Designing a minibinder against a nuclear transport factor 2 family protein

The target is a bacterial protein of the nuclear transport factor 2 family, or possibly one domain of it.

Target sequence: MDDREQKLATLRAILEGFNAHDVDAILRHFSRDCVFESPRGPEPCGRRFEGIEEVHRGLSARFETIPDVRYDSHGDFVDGDRAVSEWTIRGTTTDGAAIEVRGCDIWTFAPDGRVAVKNSFWKIRDE

Its site spans helix residues E54, R57, A61, E64 and T65, strand residues R47, F49 and T93, and loop residues P42, E43, T94 and D95.

The starting minibinder has 91 residues: GKLPDFRYLVDVIVPGRFISYRIDVNSTEELLEELKKRANSEEKRIAYEAVKKAVEKNPDLDSEDLGNIVESVEVDGKKIKVYIRKKRIKR

A model of the two together, with the target as the first chain:
């Protein structure tokens, strides 16, 4: 399997982990010193989580706040050590609000093929 | 006025939402005052009350240049997770 195909397979496995709500399955694909930038937060980058422990906390919060969350893929592409995944996130928050938003991740891969950065964005839905 | 000495990164998991704040202040008293000012919704009110309880459970936070607090507290009968990271701002 060539390098591009391996990265695409990794992104598909990560999406399966998200839809299984299995943070450990997701993080098996990540570098020890990985970064997750959540789409909402107090910084221009959103909320930056650094390292496996913090990233585990940041990813887990999604499943805790939207227990039925599902991601529907609109495709991935890979160019070198960078990649993009596009999807629609759907679910119901623990306080009953419906979520349906288009978003994407911009990924950076480490030289060993693990994820170094997951940088997430959501469309802003007005009323 | 006085420049803030400390950066507080505060994460709160309230019902329905993960809320995250960056607040640059000199004390937990000022941190709580700022969070109270920002409590313009029910979820942010719950977040303020939860952080207040987390700070009360960690009285040494003000005396340290670096802090990392992980707490689970109850507000209005709901379990709220609070994470606070404090560091000194370098200038």
């Amino acid at each position: 399997m060539d390098d591009r195909e391996q990265k695409l397979a990794t992104l598909r496995a990560i999406l399966e982990g998200f839809n299984a709500h299995d943070v450990d399955a997701i993080l098996r694909h990540f570098s020890r010193d990985c970064v997750f930038e959540s789409p909402r937060g107090p910084e221009p980058c959103g909320r930056r989580f650094e390292g496996i422990e913090e990233v585990h906390r940041g990813l887990s919060a999604r499943f805790e706040t939207i227990p039925d969350v599902r991601y529907d893929s609109h495709g991935d592409f890979v160019d070198g050590d960078r990649a993009v995944s596009e999807w629609t996130i759907r679910g119901t928050t623990t306080d009953g609000a419906a979520i349906e938003v288009r978003g994407c991740d911009i990924w950076t891969f480490a030289p060993d093929g693990r994820v170094a950065v997951k940088n997430s964005f959501w469309k802003i839905r007005d009323e | 006025g006085k420049l803030p000495d400390f950066r507080y990164l505060v994460d709160v998991i309230v019902p329905g939402r993960f809320i995250s704040y960056r607040i640059d202040v000199n004390s937990t008293e000022e941190l709580l005052e700022e969070l109270k000012k920002r409590a313009n919704s029910e979820e942010k009110r719950i977040a303020y009350e939860a952080v207040k309880k987390a700070v009360e459970k960690n009285p040494d936070l003000d005396s340290e240049d670096l802090g990392n607090i992980v707490e689970s507290v109850e507000v209005d009968g709901k379990k709220i997770k609070v994470y606070i990271r404090k560091k000194r701002i370098k200038r």

Both the structures and each mutation's effect on binding are computed rather than measured. Every step modifies the template, meaning the best design so far.

1. What does P15K/R17Q do, when binder P15 grazes target T94 and D95, and binder R17 lies near the like-charged target R40? The pair is predicted to be tolerated, without gain, so the template stays. K15 rests against target D95, while Q17 brushes target T65 and binder I13 now packs there too. Easing the repulsion and adding these contacts apparently amount to little.

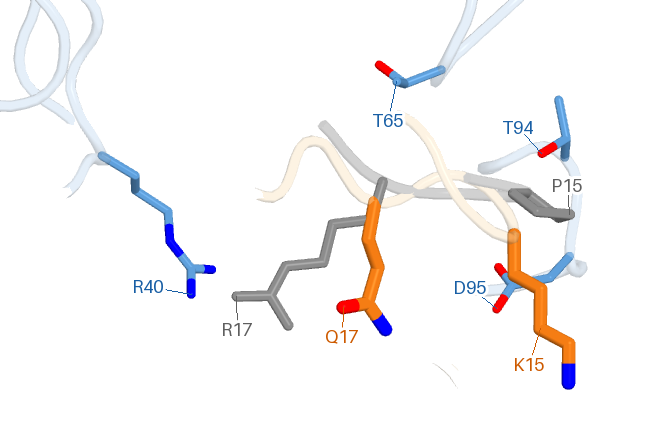
P15K/R17Q is shown with target R40, T65, T94 and D95, with old side chains gray, new ones orange and target residues blue. Each close-up shows one of several predicted models, with close polar atoms joined by dashes; the description keeps to bonds found in a majority of the models.

2. How does L9I/R85K fare in the binder's strands, where L9 has no steady target contact and R85 forms a salt bridge with target E54? It is expected to help and becomes the template. I9 packs against target R47, and K85 keeps the bridge. Isoleucine suits strands and may add useful packing, though neither mutation is tested alone.

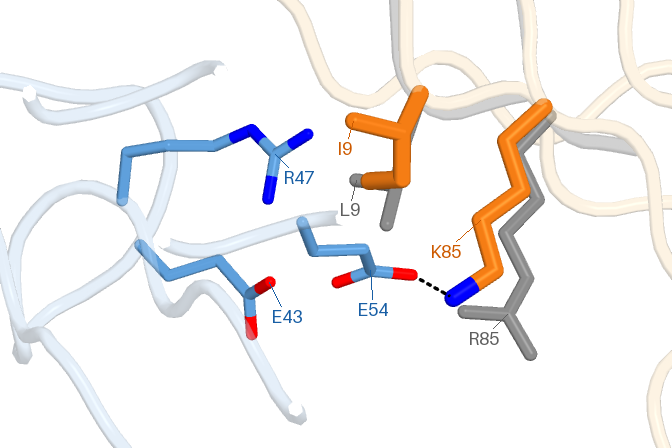
L9I/R85K is shown with target E43, R47 and E54.

3. What follows from D11F/F18D, given that binder strand residue D11 pairs with target R47, and F18 lies against target F49 and A61? The result is expected to be a far weaker binder, and no reliable bound arrangement emerges. Losing a salt bridge and putting charge on a nonpolar patch could both contribute.

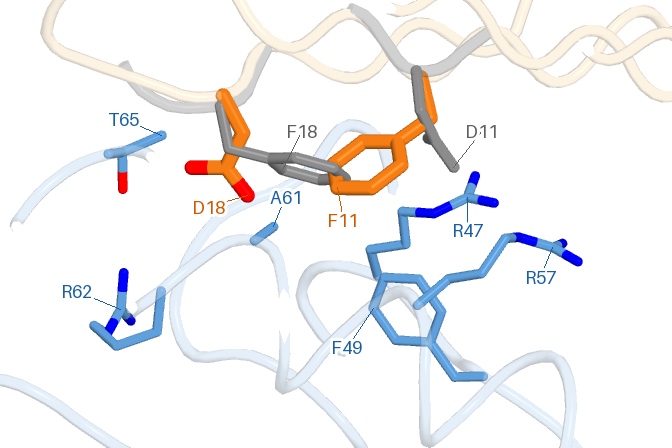
D11F/F18D appears with target residues including R47, F49 and A61.

4. What about R17H, which replaces the binder's second-strand arginine near target R40? This is predicted to boost binding and is carried forward. H17 hydrogen-bonds to target D95. That bond may matter more than relief of repulsion, since the step containing R17Q also removes the charge without a net gain.

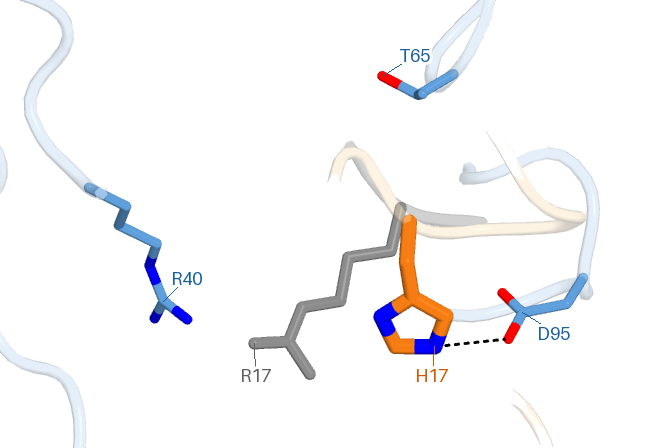
R17H is shown with target R40, T65 and D95.

5. Binder loop residue G16 makes a backbone hydrogen bond to target T94, so what does G16A do? It is predicted to be highly damaging. A16 keeps the bond and packs against target T94 and D95, and binder P15 gains a backbone bond to T94. These contacts do not explain the loss; perhaps the loop needs a backbone shape that glycine adopts most easily.

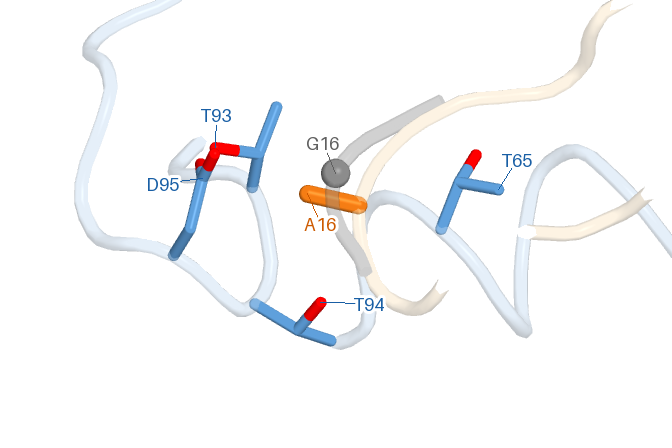
G16A appears with target T65, T93, T94 and D95.

6. What if G16A/F18A changes both that glycine beside target T94 and the binder's ring against target F49 and A61? Binding is predicted to diminish sharply, and the binder cannot be placed with confidence. A18 probably covers the patch poorly, but G16A alone already brings a large predicted loss.

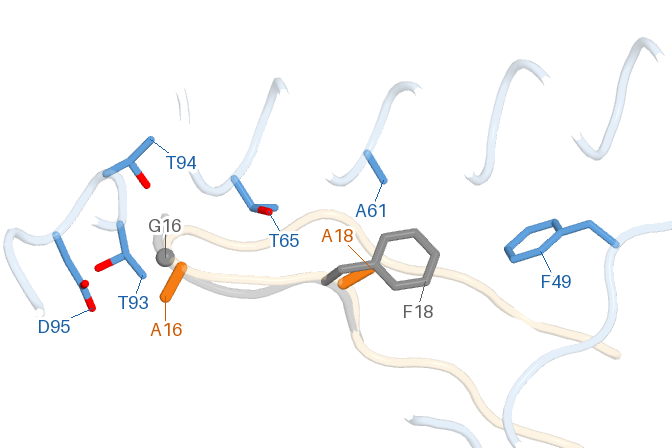
G16A/F18A is shown with target residues including F49, A61 and T94.

7. How does H17E/F18M turn out, when binder H17 bonds to target D95 and F18 covers target F49 and A61? This design is expected to be a stronger binder and becomes the template. M18 covers the same patch, E17 only skims target T65, and binder E43 now lies near the like-charged target D95. Flexible methionine may fit the patch better, although its contribution is not isolated.

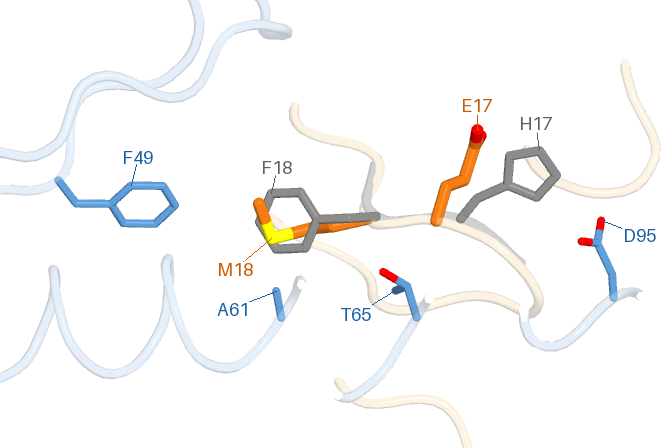
H17E/F18M appears with target F49, A61, T65 and D95.

8. Does L61I matter, at a binder loop position with no lasting target contact? Predicted binding is about the same, and the template is unchanged. I61 makes no steady contact either, as seems reasonable for a conservative swap away from the interface.

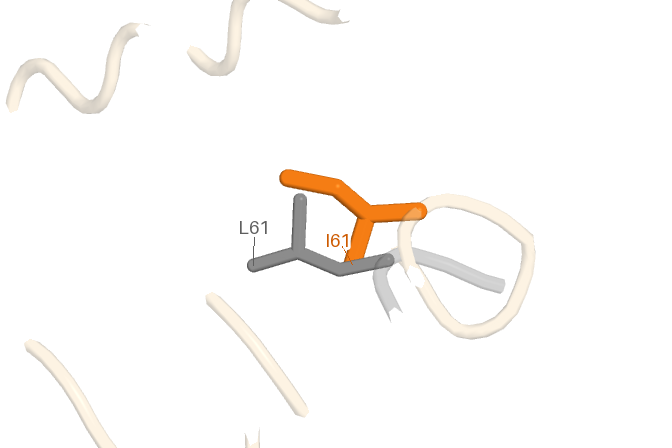
L61I is shown with no target residue near enough to draw.

9. What comes of I9D/M18Y, where binder I9 leans on target R47 and M18 on target F49 and A61? The pair is expected to hurt badly. D9 hardly reaches R47 despite their opposite charges, while Y18 still covers the patch. Lost packing, aspartate's poor fit to strands or tyrosine's added hydroxyl could be responsible.

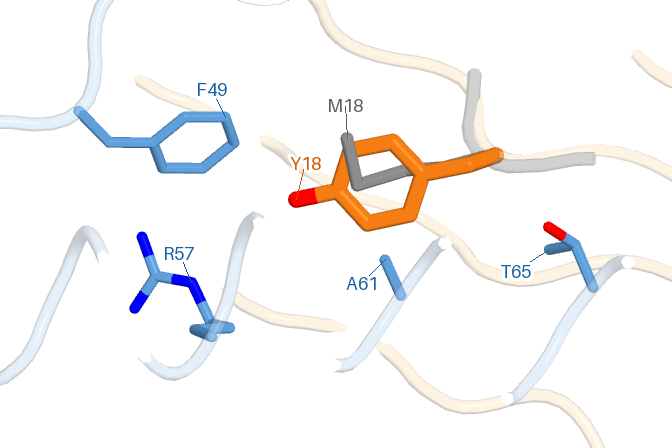
M18Y is shown with target F49, R57, A61 and T65.

10. What happens with P15H/G16S in the binder loop, where P15 lightly touches target T94 and D95 and G16 bonds to T94? A far weaker binder is expected. Both new residues make backbone bonds to target T94, and S16 packs against target T93 and D95, hydrogen-bonding to the latter. Binder S20 gains contact with target P42, but binder I13 leaves target A61. As in step 5, extra contacts may not make up for losing glycine.

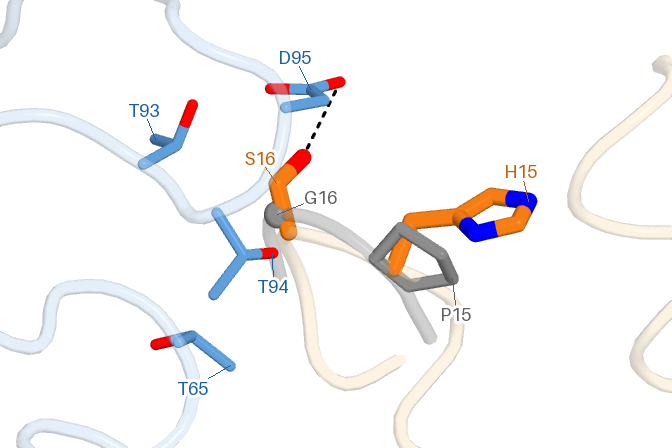
P15H/G16S appears with target T65, T93, T94 and D95.

11. How does G16S/Y83R fare, altering the glycine bonded to target T94 and the binder's fourth-strand tyrosine against target R57? It is predicted to be severely damaging, with no dependable model of the complex. R83 might repel target R57, though replacing glycine could be enough by itself.

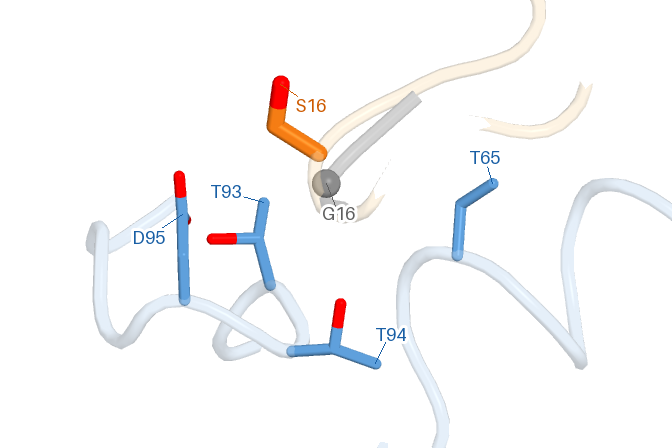
G16S is shown with target T65, T93, T94 and D95.

12. What does P15K/S20M do, with binder P15 grazing target T94 and D95 and binder strand residue S20 resting on target R47? It is predicted to diminish binding greatly, leaving the binder's placement uncertain. Because P15K is part of a tolerated pair in step 1, crowding by the larger M20 is the likelier cause.

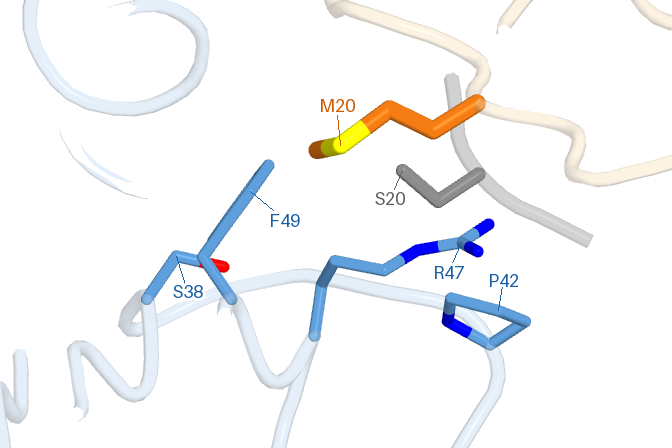
S20M appears with target S38, P42, R47 and F49.

13. Binder E43, in the second helix, sits near the similarly negative target D95, so what does E43A change? The mutation is predicted to be neutral and is not kept. A43 has no steady target contact, and the unchanged outcome suggests that the repulsion costs little.

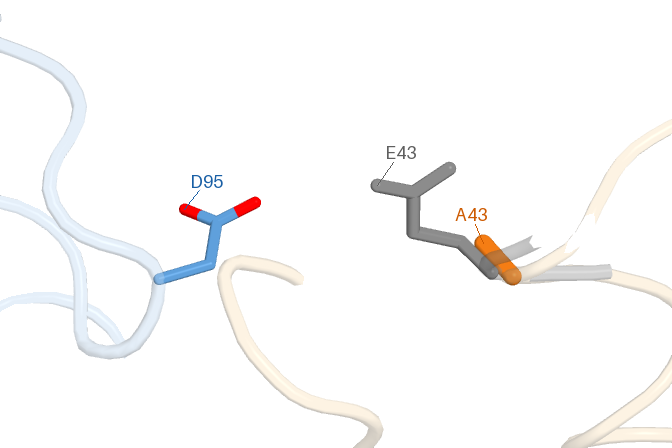
Binder mutation E43A is shown with target D95.

14. What about S20D/K85E, when binder S20 touches target R47 and K85 pairs with target E54? Together they are expected to hurt greatly. D20 keeps the packing and adds a salt bridge to R47, but E85 now faces the like charge of E54. That reversal may outweigh the new bridge, or aspartate may itself fit poorly.

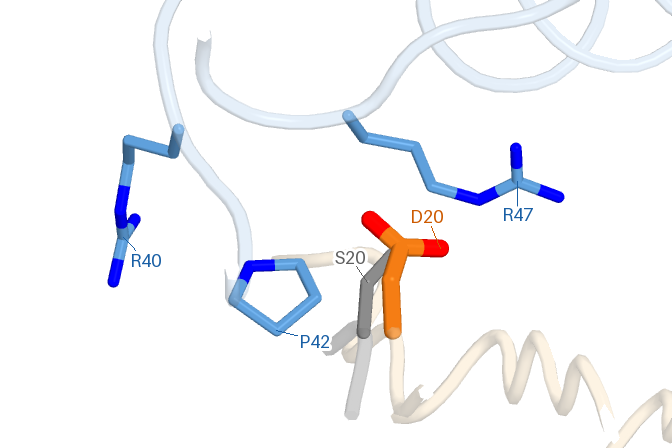
S20D appears with target R40, P42 and R47.

15. How does E17F/K85A fare, where binder E17 skims target T65 and K85 bridges to target E54? This is expected to be a weaker binder. F17 packs against target R40, while A85 has no steady partner. The lost salt bridge plausibly costs more than the ring supplies.

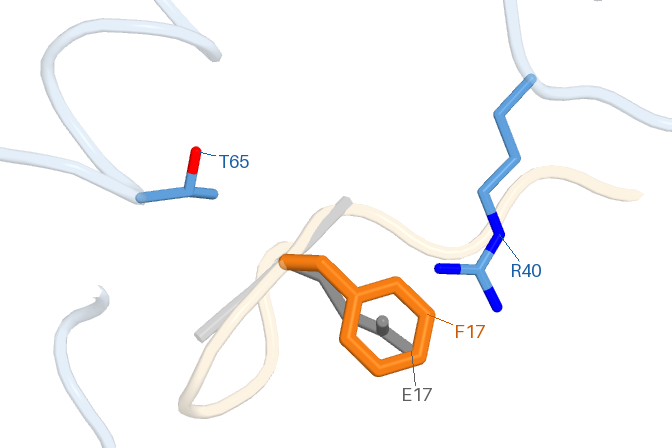
E17F is shown with target R40 and T65.

16. What does D11H do at the binder's first-strand salt bridge with target R47? It is predicted to be very damaging, and no convincing bound position is found. Mostly uncharged histidine probably cannot replace aspartate as arginine's partner, a reading consistent with step 3.

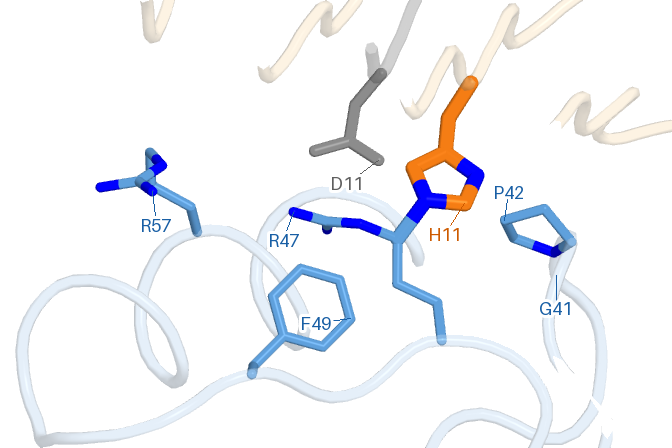
D11H appears with target residues including R47, F49 and R57.

The best design is the template from step 7, carrying L9I/R17E/F18M/R85K relative to the start. It is expected to be a far stronger binder than the starting design, and its interface is predicted with confidence.

Final sequence: GKLPDFRYIVDVIVPGEMISYRIDVNSTEELLEELKKRANSEEKRIAYEAVKKAVEKNPDLDSEDLGNIVESVEVDGKKIKVYIKKKRIKR

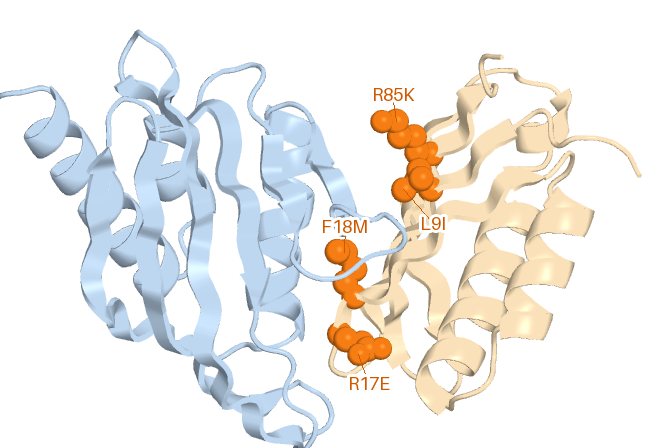
The final complex shows the target in pale blue and the binder in pale orange, with side chains that differ from the start as orange spheres.

Against this target, the predictions favor binder strands that match the site's charges: D11 opposite target R47, and basic R22, K81 and K85 opposite target E43, E64 and E54, respectively. They also favor nonpolar packing, with binder M18 on target F49 and A61, I13 on target A61, and I9 on target R47. Binder Y83 lies against target R57, small S20 fits beside target R47, and G16 supplies a backbone bond to target T94. The roles of binder I13, R22 and K81 rest on modelled contacts alone, since none is mutated.

The clearest things to avoid are replacing binder G16 or removing the charge of D11, as single mutations at each bring large predicted losses. Paired mutations also caution against bulk at binder position 20, aspartate at 9 or 18, arginine at 83 and loss of the positive charge at 85. Added contacts alone do not assure stronger predicted binding.